# Reshaping a minibinder around a target phenylalanine

A phenylalanine on a helix is the landmark of this site on the bacterial addiction module antidote protein. Tyrosines and small alanines lie nearby, with charged residues around them. An 86-residue minibinder meets this surface with its strands and loops.

Target sequence: MKTTRTNKTTKVHRTHQEATVESFRRDPKFAAAYLNAVLEDGGRAELMTALRYVTEAFGGVSAVAQKTGLNTTTLYRTLSPRGNPELKSFMDIMKAVGMRILVEPTPARR

Starting binder sequence: MKVFKYEAYDESGKKSIKLRFVASEDKVLVVDPDKPLLLPKEELMKKPTEVVLDGISIYVEAFRINGYEVLRIEDSNGNEAILRLQ

Computed backbone of the complex, before any changes:
């Protein structure tokens, strides 16, 4: 039985999801750090999920669809774990949410 | 802004989930495959927060030691990580 840490634990709930989106909205560098963390070693599905959260923070799906000229229904599907946009669509969405892509060499192993 | 990786195990040690933590001055984001979850640092300083991810529990808290702020993460299998925030 584990007893040493149990007395004062706060459960995280879905209302934190709304706070997460708001924190990205108020702090674009935090949102970028999140995207970069996923890009470092995440899969396509995780990346599309991350982009959905960032999209909600920076205009929402409808506004981003307007900016990119994409169909709103298509954008909802694209921003799901099953989404697999063409590279152009991905780049357009990134631009629409105010993000740019920079590359750097992989760090040397230690 | 700091990013940390952590692998959390269930009580049995047979099931795990790979997580990322993104930490800023006032908040910590827990990133699992499905979604990001925000943990305000102020709340982590008050008491440990339990986060349940894919059926696996982790416990996250923050505290100050000798002028450093640290993040402590523990799973249900006794694996612990202590990470300097600033």
């Amino acid at each position: 039985m584990k007893t040493t840490r149990t007395n004062k634990t706060t459960k995280v709930h879905r209302t934190h999801q709304e706070a997460t989106v708001e924190s990205f909205r108020r702090d674009p560098k935090f949102a970028a750090a999140y995207l970069n963390a996923v890009l470092e070693d995440g899969g396509r599905a995780e990346l599309m999920t991350a982009l959905r959260y960032v999209t909600e923070a920076f205009g929402g799906v409808s506004a981003v669809a307007q900016k990119t000229g994409l169909n709103t229904t298509t954008l909802y599907r694209t921003l799901s774990p099953r989404g697999n946009p063409e590279l152009k669509s991905f780049m357009d969405i990134m631009k629409a949410v105010g993000m740019r892509i920079l590359v750097e060499p992989t760090p040397a192993r230690r | 802004m700091k990013v940390f990786k952590y692998e959390a195990y269930d009580e049995s040690g047979k099931k795990s989930i790979k997580l990322r933590f993104v930490a800023s001055e006032d908040k910590v984001l827990v990133v699992d495959p499905d979604k990001p979850l925000l943990l305000p640092k102020e709340e982590l300083m008050k008491k440990p927060t339990e986060v349940v991810l894919d059926g696996i529990s982790i416990y996250v808290e923050a505290f100050r030691i000798n002028g450093y702020e640290v993040l402590r993460i523990e799973d249900s299998n006794g694996n612990e990580a202590i990470l300097r925030l600033q």

The landmark is target Phe30. Each step makes one or more replacements in the binder, always starting from the best design so far and being compared with it. All structures and binding outcomes here are computed estimates, and none has been measured.

## Step 1: p.Ser24Leu + p.Pro36Tyr + p.Tyr59Asp

In the binder's loops, Ser24 rests against target Phe30, and Pro36 against target Thr20, Tyr34 and Tyr53. Binder Tyr59, on strand 6, has no lasting target contact.

The variant is predicted to bind more weakly and is set aside. It sits differently on the target, with none of the new side chains in steady contact. Losing the loop packing may be responsible, but the three replacements cannot be separated.

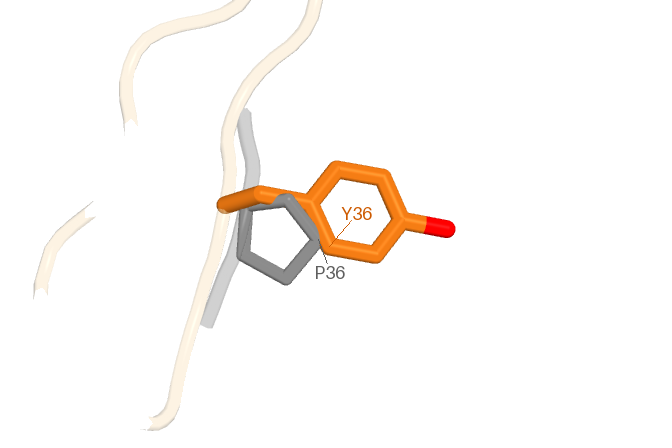
The p.Pro36Tyr site, with the old binder laid onto the new pose, shows the old side chain in gray and the new in orange; target residues, blue in close-ups, are too distant to draw. Only one of the repeated predictions is pictured each time, with dashes for its possible hydrogen bonds; only those that persist from model to model count as bonds in the text.

## Step 2: p.Pro36Arg + p.Lys47Ser + p.Pro48Val

Binder Pro36 again gives up its place against target Thr20, Tyr34 and Tyr53. In another binder loop, Lys47 leans on target Lys8, which binder Pro48 just grazes.

Predicted affinity falls sharply, and the starting design stays. The variant cannot be placed reliably, so its contacts are unknown. Proline restricts the backbone, and removing two may loosen these loops.

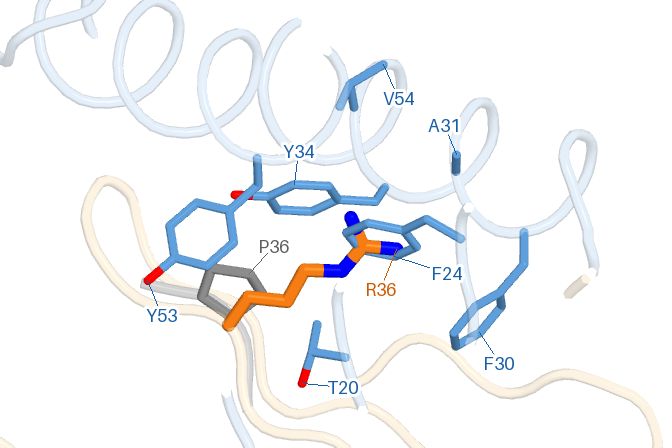
The p.Pro36Arg replacement is overlaid on the earlier pose, near target Thr20, Tyr34 and Tyr53.

## Step 3: p.Val3Leu + p.Lys5Gly + p.Val31Met

On binder strand 1, Val3 touches target Ala37 and Lys5 forms a salt bridge with target Asp41. Binder Val31, on strand 3, meets target Tyr34.

This combination comes out far behind in the prediction and is dropped. No dependable arrangement emerges. Glycine cannot keep the salt bridge and tends to destabilize strands, while the larger side chains may crowd the interface; any of these could contribute.

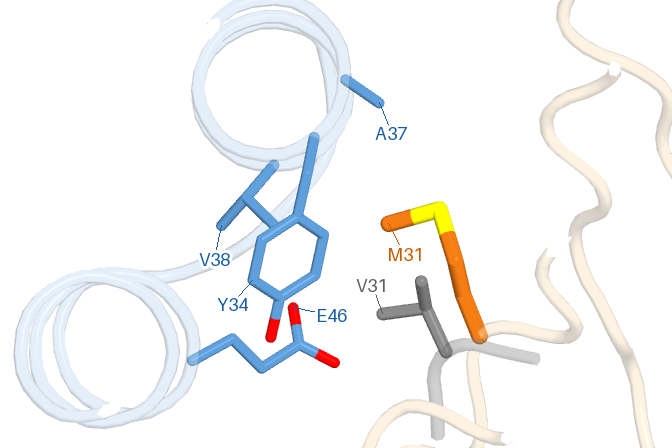
The p.Val31Met replacement appears with target Tyr34, Ala37, Val38 and Glu46.

## Step 4: p.Leu38Ser

Binder Leu38, on strand 4, nestles among target Ala19, Thr20, Ser23 and Phe30.

Serine is predicted to diminish binding greatly, so leucine stays. The variant's position on the target is uncertain. A short, polar side chain probably cannot cover the helical surface and aromatic ring that leucine shields from water.

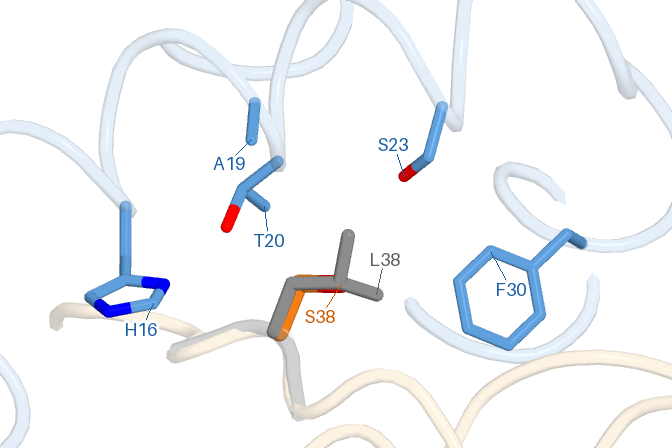
The p.Leu38Ser replacement is overlaid on the earlier pose, beside target Ala19, Thr20, Ser23 and Phe30.

## Step 5: p.Leu37His

Binder Leu37, also on strand 4, lies against target Val12.

The variant is predicted to bind much more tightly and becomes the best design so far. His37 has no steady target partner, and binder Val3 loses its contact with target Ala37, so the contacts do not explain the gain. A polar residue may simply suit a partly exposed position.

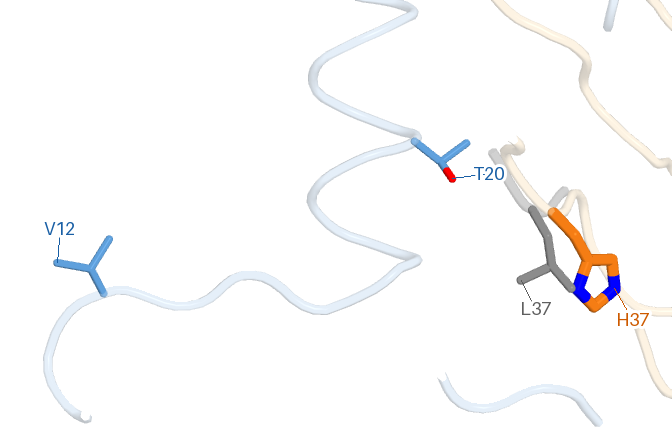
The p.Leu37His replacement is shown with target Val12 and Thr20.

## Step 6: p.Lys35Glu

In the design carrying His37, binder loop residue Lys35 only brushes target Tyr53.

Predicted affinity rises, and the replacement is carried forward. Glu35 makes a hydrogen bond to target Tyr53. A carboxylate is a good acceptor for a tyrosine hydroxyl, which plausibly turns a glancing contact into a specific one.

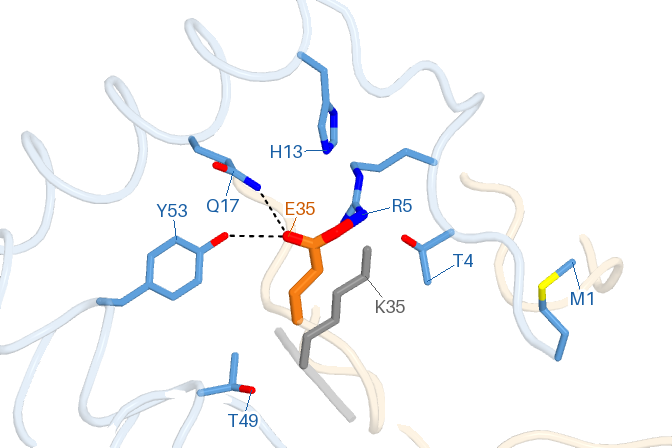
The p.Lys35Glu replacement appears among target residues including Gln17, Thr49 and Tyr53.

## Step 7: p.Val22Phe

Binder Val22, on strand 2, sits against target Phe30 and Ala33.

Predicted affinity falls steeply, and valine is retained. Phe22 additionally reaches target Tyr34 and Ala37, but the binder shifts. Its Asp32 and His37 engage target Lys8, while its Met1 leaves target Lys29. The ring seems too bulky for the original fit: more contacts need not mean a better interface.

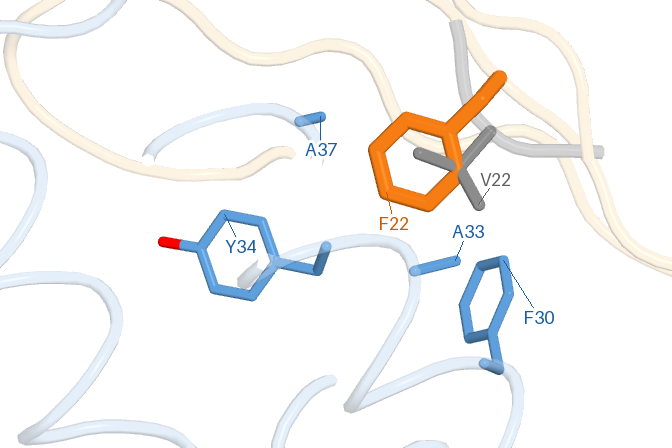
The p.Val22Phe replacement is drawn with target Phe30, Ala33, Tyr34 and Ala37.

## Step 8: p.Asp54Ser

Binder Asp54 lies in a loop that skims target Met1 and Lys2.

Predicted binding is essentially unchanged, and the replacement is not kept. Ser54 makes no consistent target contact, suggesting that this encounter with the start of the target chain contributes little.

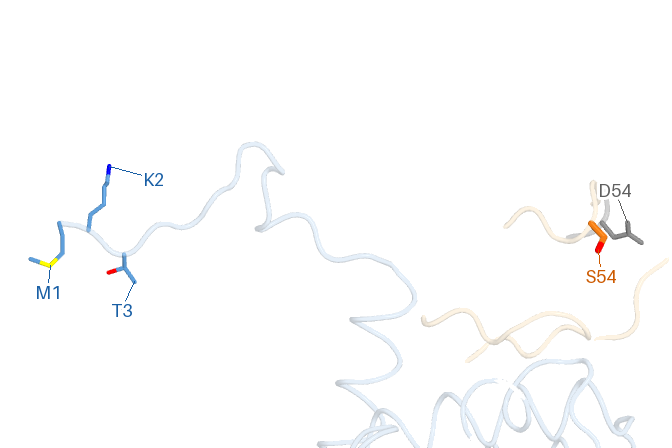
The p.Asp54Ser replacement is shown near target Met1, Lys2 and Thr3.

## Step 9: p.Pro36Ser + p.His37Lys + p.Asp54Glu

Binder Pro36 now rests on target Tyr34 and Tyr53. Binder His37 lightly touches target His16, as binder Asp54 does target Met1 and Lys2.

The trio is predicted to bind far more weakly and is discarded. No trustworthy complex is available to inspect. Lost packing between proline and the tyrosines is a reasonable suspect, although this step does not isolate it.

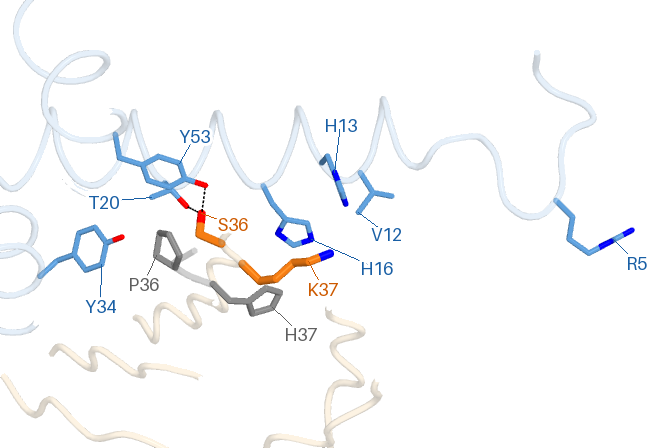
The p.Pro36Ser + p.His37Lys replacements appear with target His16, Thr20, Tyr34 and Tyr53.

## Step 10: p.Thr49Val

Binder Thr49, on strand 5, has no regular partner on the target.

The variant comes out level in the prediction and is not adopted. Val49 also lacks steady contact, though the binder shifts and its Leu38 picks up target Ala19. Exchanging a hydroxyl for a methyl here appears to matter little by itself.

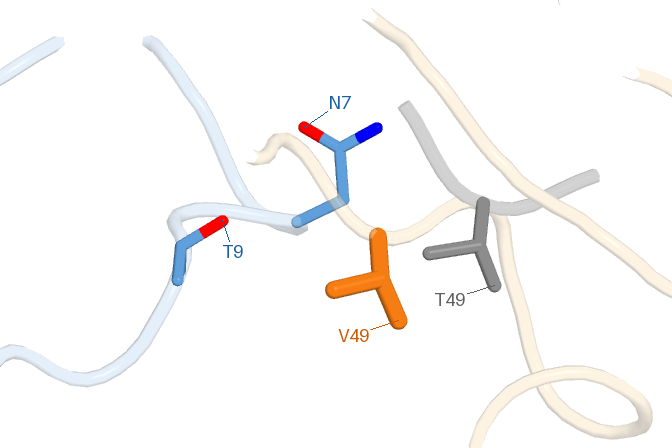
The p.Thr49Val replacement is drawn with target Asn7 and Thr9.

## Step 11: p.Asp32Ser + p.Thr49Val + p.Ala81Val

Binder loop residue Asp32 grazes target Glu46. Neither binder Thr49 nor binder Ala81, on strand 8, steadily touches the target.

Together the replacements are predicted to boost binding, and all three enter the best design so far. Ser32 still only grazes target Glu46, and neither valine gains a partner. Binder Glu35, however, adds a salt bridge to target Arg52 and packing against target Tyr53. Removing a negative charge near target Glu46 may ease repulsion, but no single replacement can be credited.

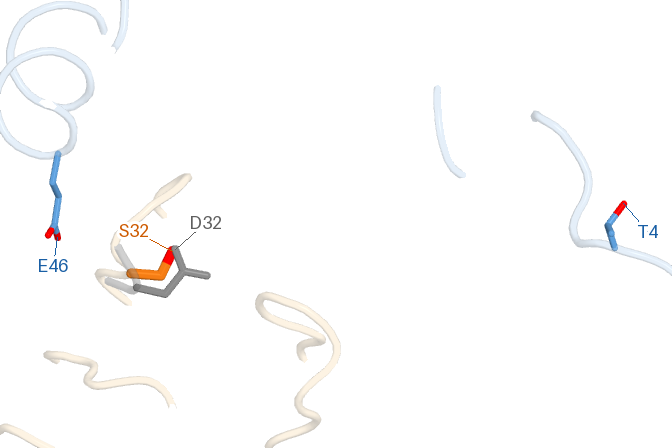
The p.Asp32Ser replacement is shown with target Thr4 and Glu46.

## Step 12: p.Lys27Met

Binder Lys27, on strand 3, lies along target Ser23 and Phe30 and forms a salt bridge with target Asp27.

Predicted affinity holds about steady, and lysine stays. Met27 keeps only the contact with target Phe30. At target Ala37, binder Val3 regains contact while binder Arg20 loses its packing and its hydrogen bond to the backbone. Covering the ring with a long side chain may matter more here than the charge.

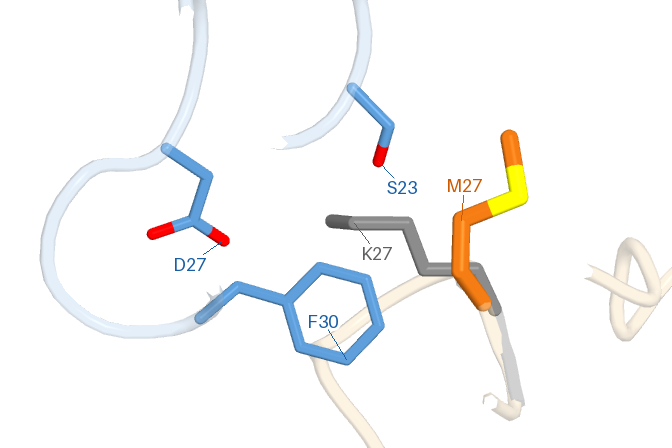
The p.Lys27Met replacement appears beside target Ser23, Asp27 and Phe30.

## Step 13: p.Val22Ile

Binder Val22, against target Phe30 and Ala33, is enlarged by one carbon.

The prediction barely moves, so valine remains. Ile22 preserves both contacts and extends to target Tyr34. Branched like valine, isoleucine apparently fits a space that phenylalanine overfills.

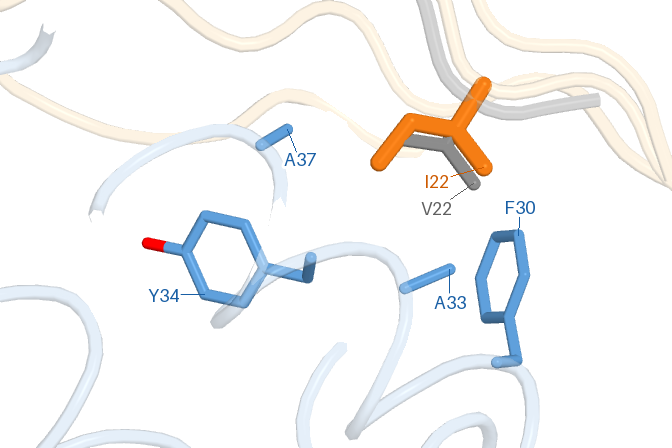
The p.Val22Ile replacement is drawn with target Phe30, Ala33, Tyr34 and Ala37.

## Step 14: p.Pro36Glu

Binder Pro36, lying against target Tyr34 and Tyr53, is now replaced alone.

The variant is predicted to bind much more weakly and is rejected. It finds no convincing position on the target. Proline probably both shapes the loop and offers the tyrosines a compact nonpolar ring. That reading fits the earlier combinations that remove it, though glutamate's charge may add its own penalty.

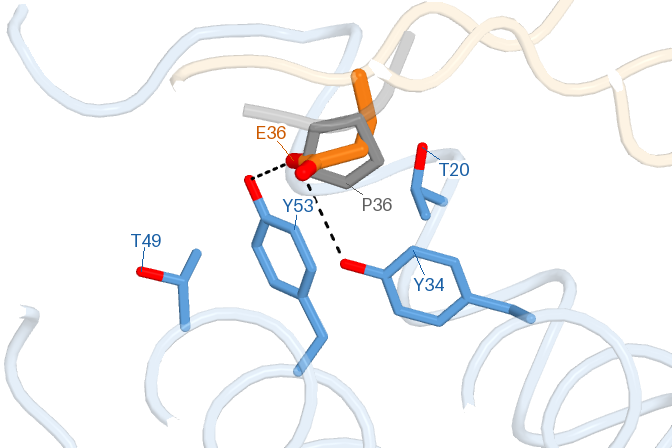
The p.Pro36Glu replacement is shown with target Thr20, Tyr34, Thr49 and Tyr53.

## Step 15: p.Val22Trp + p.Asp34Ser + p.Pro36Tyr

Binder Val22 meets target Phe30 and Ala33. In the binder loop, Asp34 just reaches target Thr49, and Pro36 rests on target Tyr34 and Tyr53.

This set comes out far behind in the prediction and is left aside. Its contacts cannot be assigned reliably. Crowding by tryptophan and loss of proline would both agree with earlier steps, but their shares are unknown.

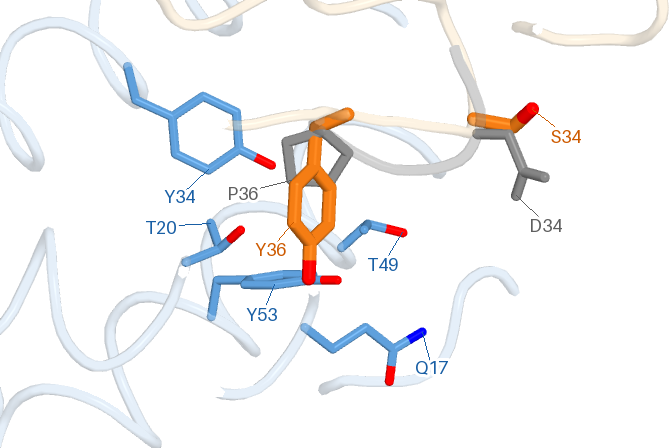
The p.Asp34Ser + p.Pro36Tyr replacements are overlaid on the earlier pose, near target Tyr34, Thr49 and Tyr53.

## Step 16: p.Leu29Tyr

Binder Leu29, on strand 3, tucks into an aromatic cluster of target Phe24, Phe30 and Tyr34.

Predicted affinity drops greatly, and leucine is kept. The modelled complex has no well-defined arrangement. Tyrosine's rigid ring is probably too large, and its hydroxyl may be buried without a partner.

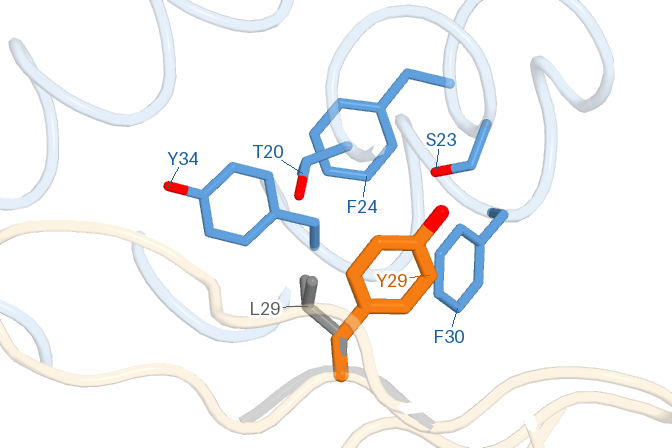
The p.Leu29Tyr replacement is overlaid on the earlier pose, among target Phe24, Phe30 and Tyr34.

## Step 17: p.Asp34Lys

Binder Asp34 makes only a marginal contact with target Thr49.

Reversing the charge leaves predicted binding about the same, and aspartate stays. Lys34 touches the same target residue just as lightly, so charge seems unimportant at this loop position.

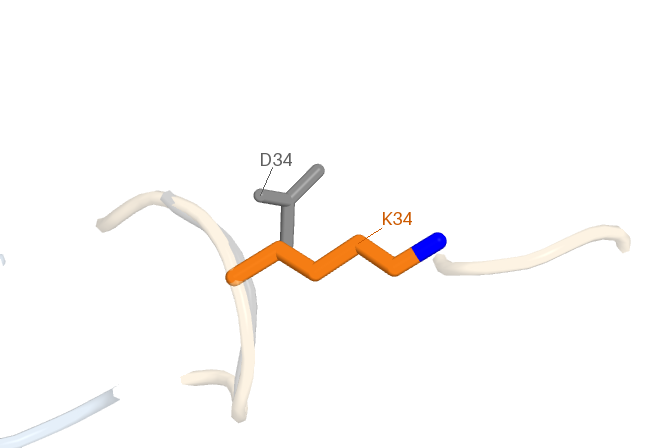
The p.Asp34Lys replacement is shown with no target residue near enough to draw.

## Step 18: p.Ser24Leu

Binder Ser24 sits in a loop against target Phe30.

Leucine is predicted to diminish binding severely and is not kept. It touches target Lys29 and Phe30, but the binder shifts. Binder Val22 loses target Ala33, and binder Lys27 loses target Ser23 and its salt bridge to target Asp27. The extra bulk likely levers neighboring residues out of place.

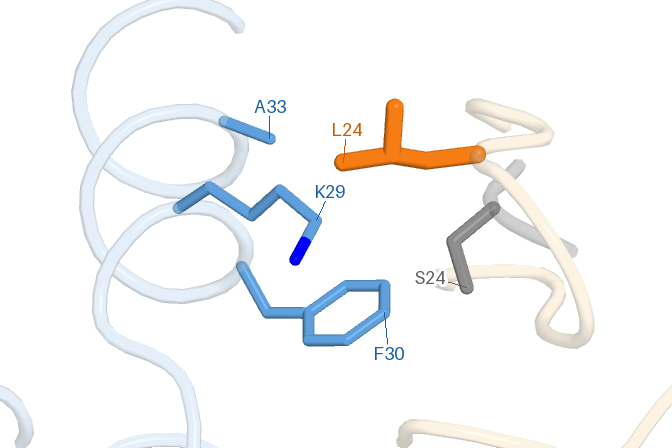
The p.Ser24Leu replacement appears with target Lys29, Phe30 and Ala33.

## The resulting design

The best design overall comes from step 11 and carries p.Asp32Ser + p.Lys35Glu + p.Leu37His + p.Thr49Val + p.Ala81Val. It is predicted to bind far more tightly than the start, and its interface is modelled with confidence.

Final binder sequence: MKVFKYEAYDESGKKSIKLRFVASEDKVLVVSPDEPHLLPKEELMKKPVEVVLDGISIYVEAFRINGYEVLRIEDSNGNEVILRLQ

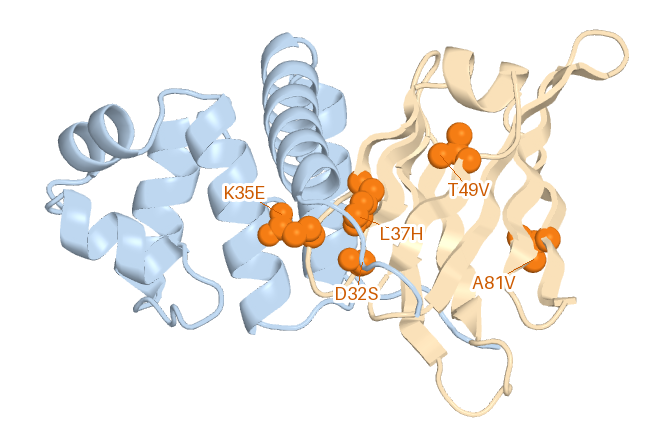
The whole final complex shows the target in pale blue, the binder in pale orange and side chains that differ from the start as orange spheres.

## What this target wants from a binder

The predictions favor closely fitted, nonaromatic side chains against the target's aromatic patch. Binder Leu29 meets target Phe24, Phe30 and Tyr34, binder Leu38 covers target Thr20, Ser23 and Phe30, and binder Pro36 rests on target Tyr34 and Tyr53. Valine or isoleucine suits binder position 22, and a small serine suits position 24.

Around this core, they favor glutamate at binder position 35, facing target Arg52 and Tyr53, and histidine over leucine at binder position 37, for reasons the contacts leave open. Binder position 27 accepts lysine or methionine. Binder Lys5 and Arg20 pair with target Asp41, and the arginine also with target Glu46, while binder Met1 and Val31 add packing; none of these is tested alone.

The replacements to avoid, by these predictions, are aromatic rings at binder positions 22 and 29, added bulk at 24, a small polar residue at 38, and loss of the proline at 36.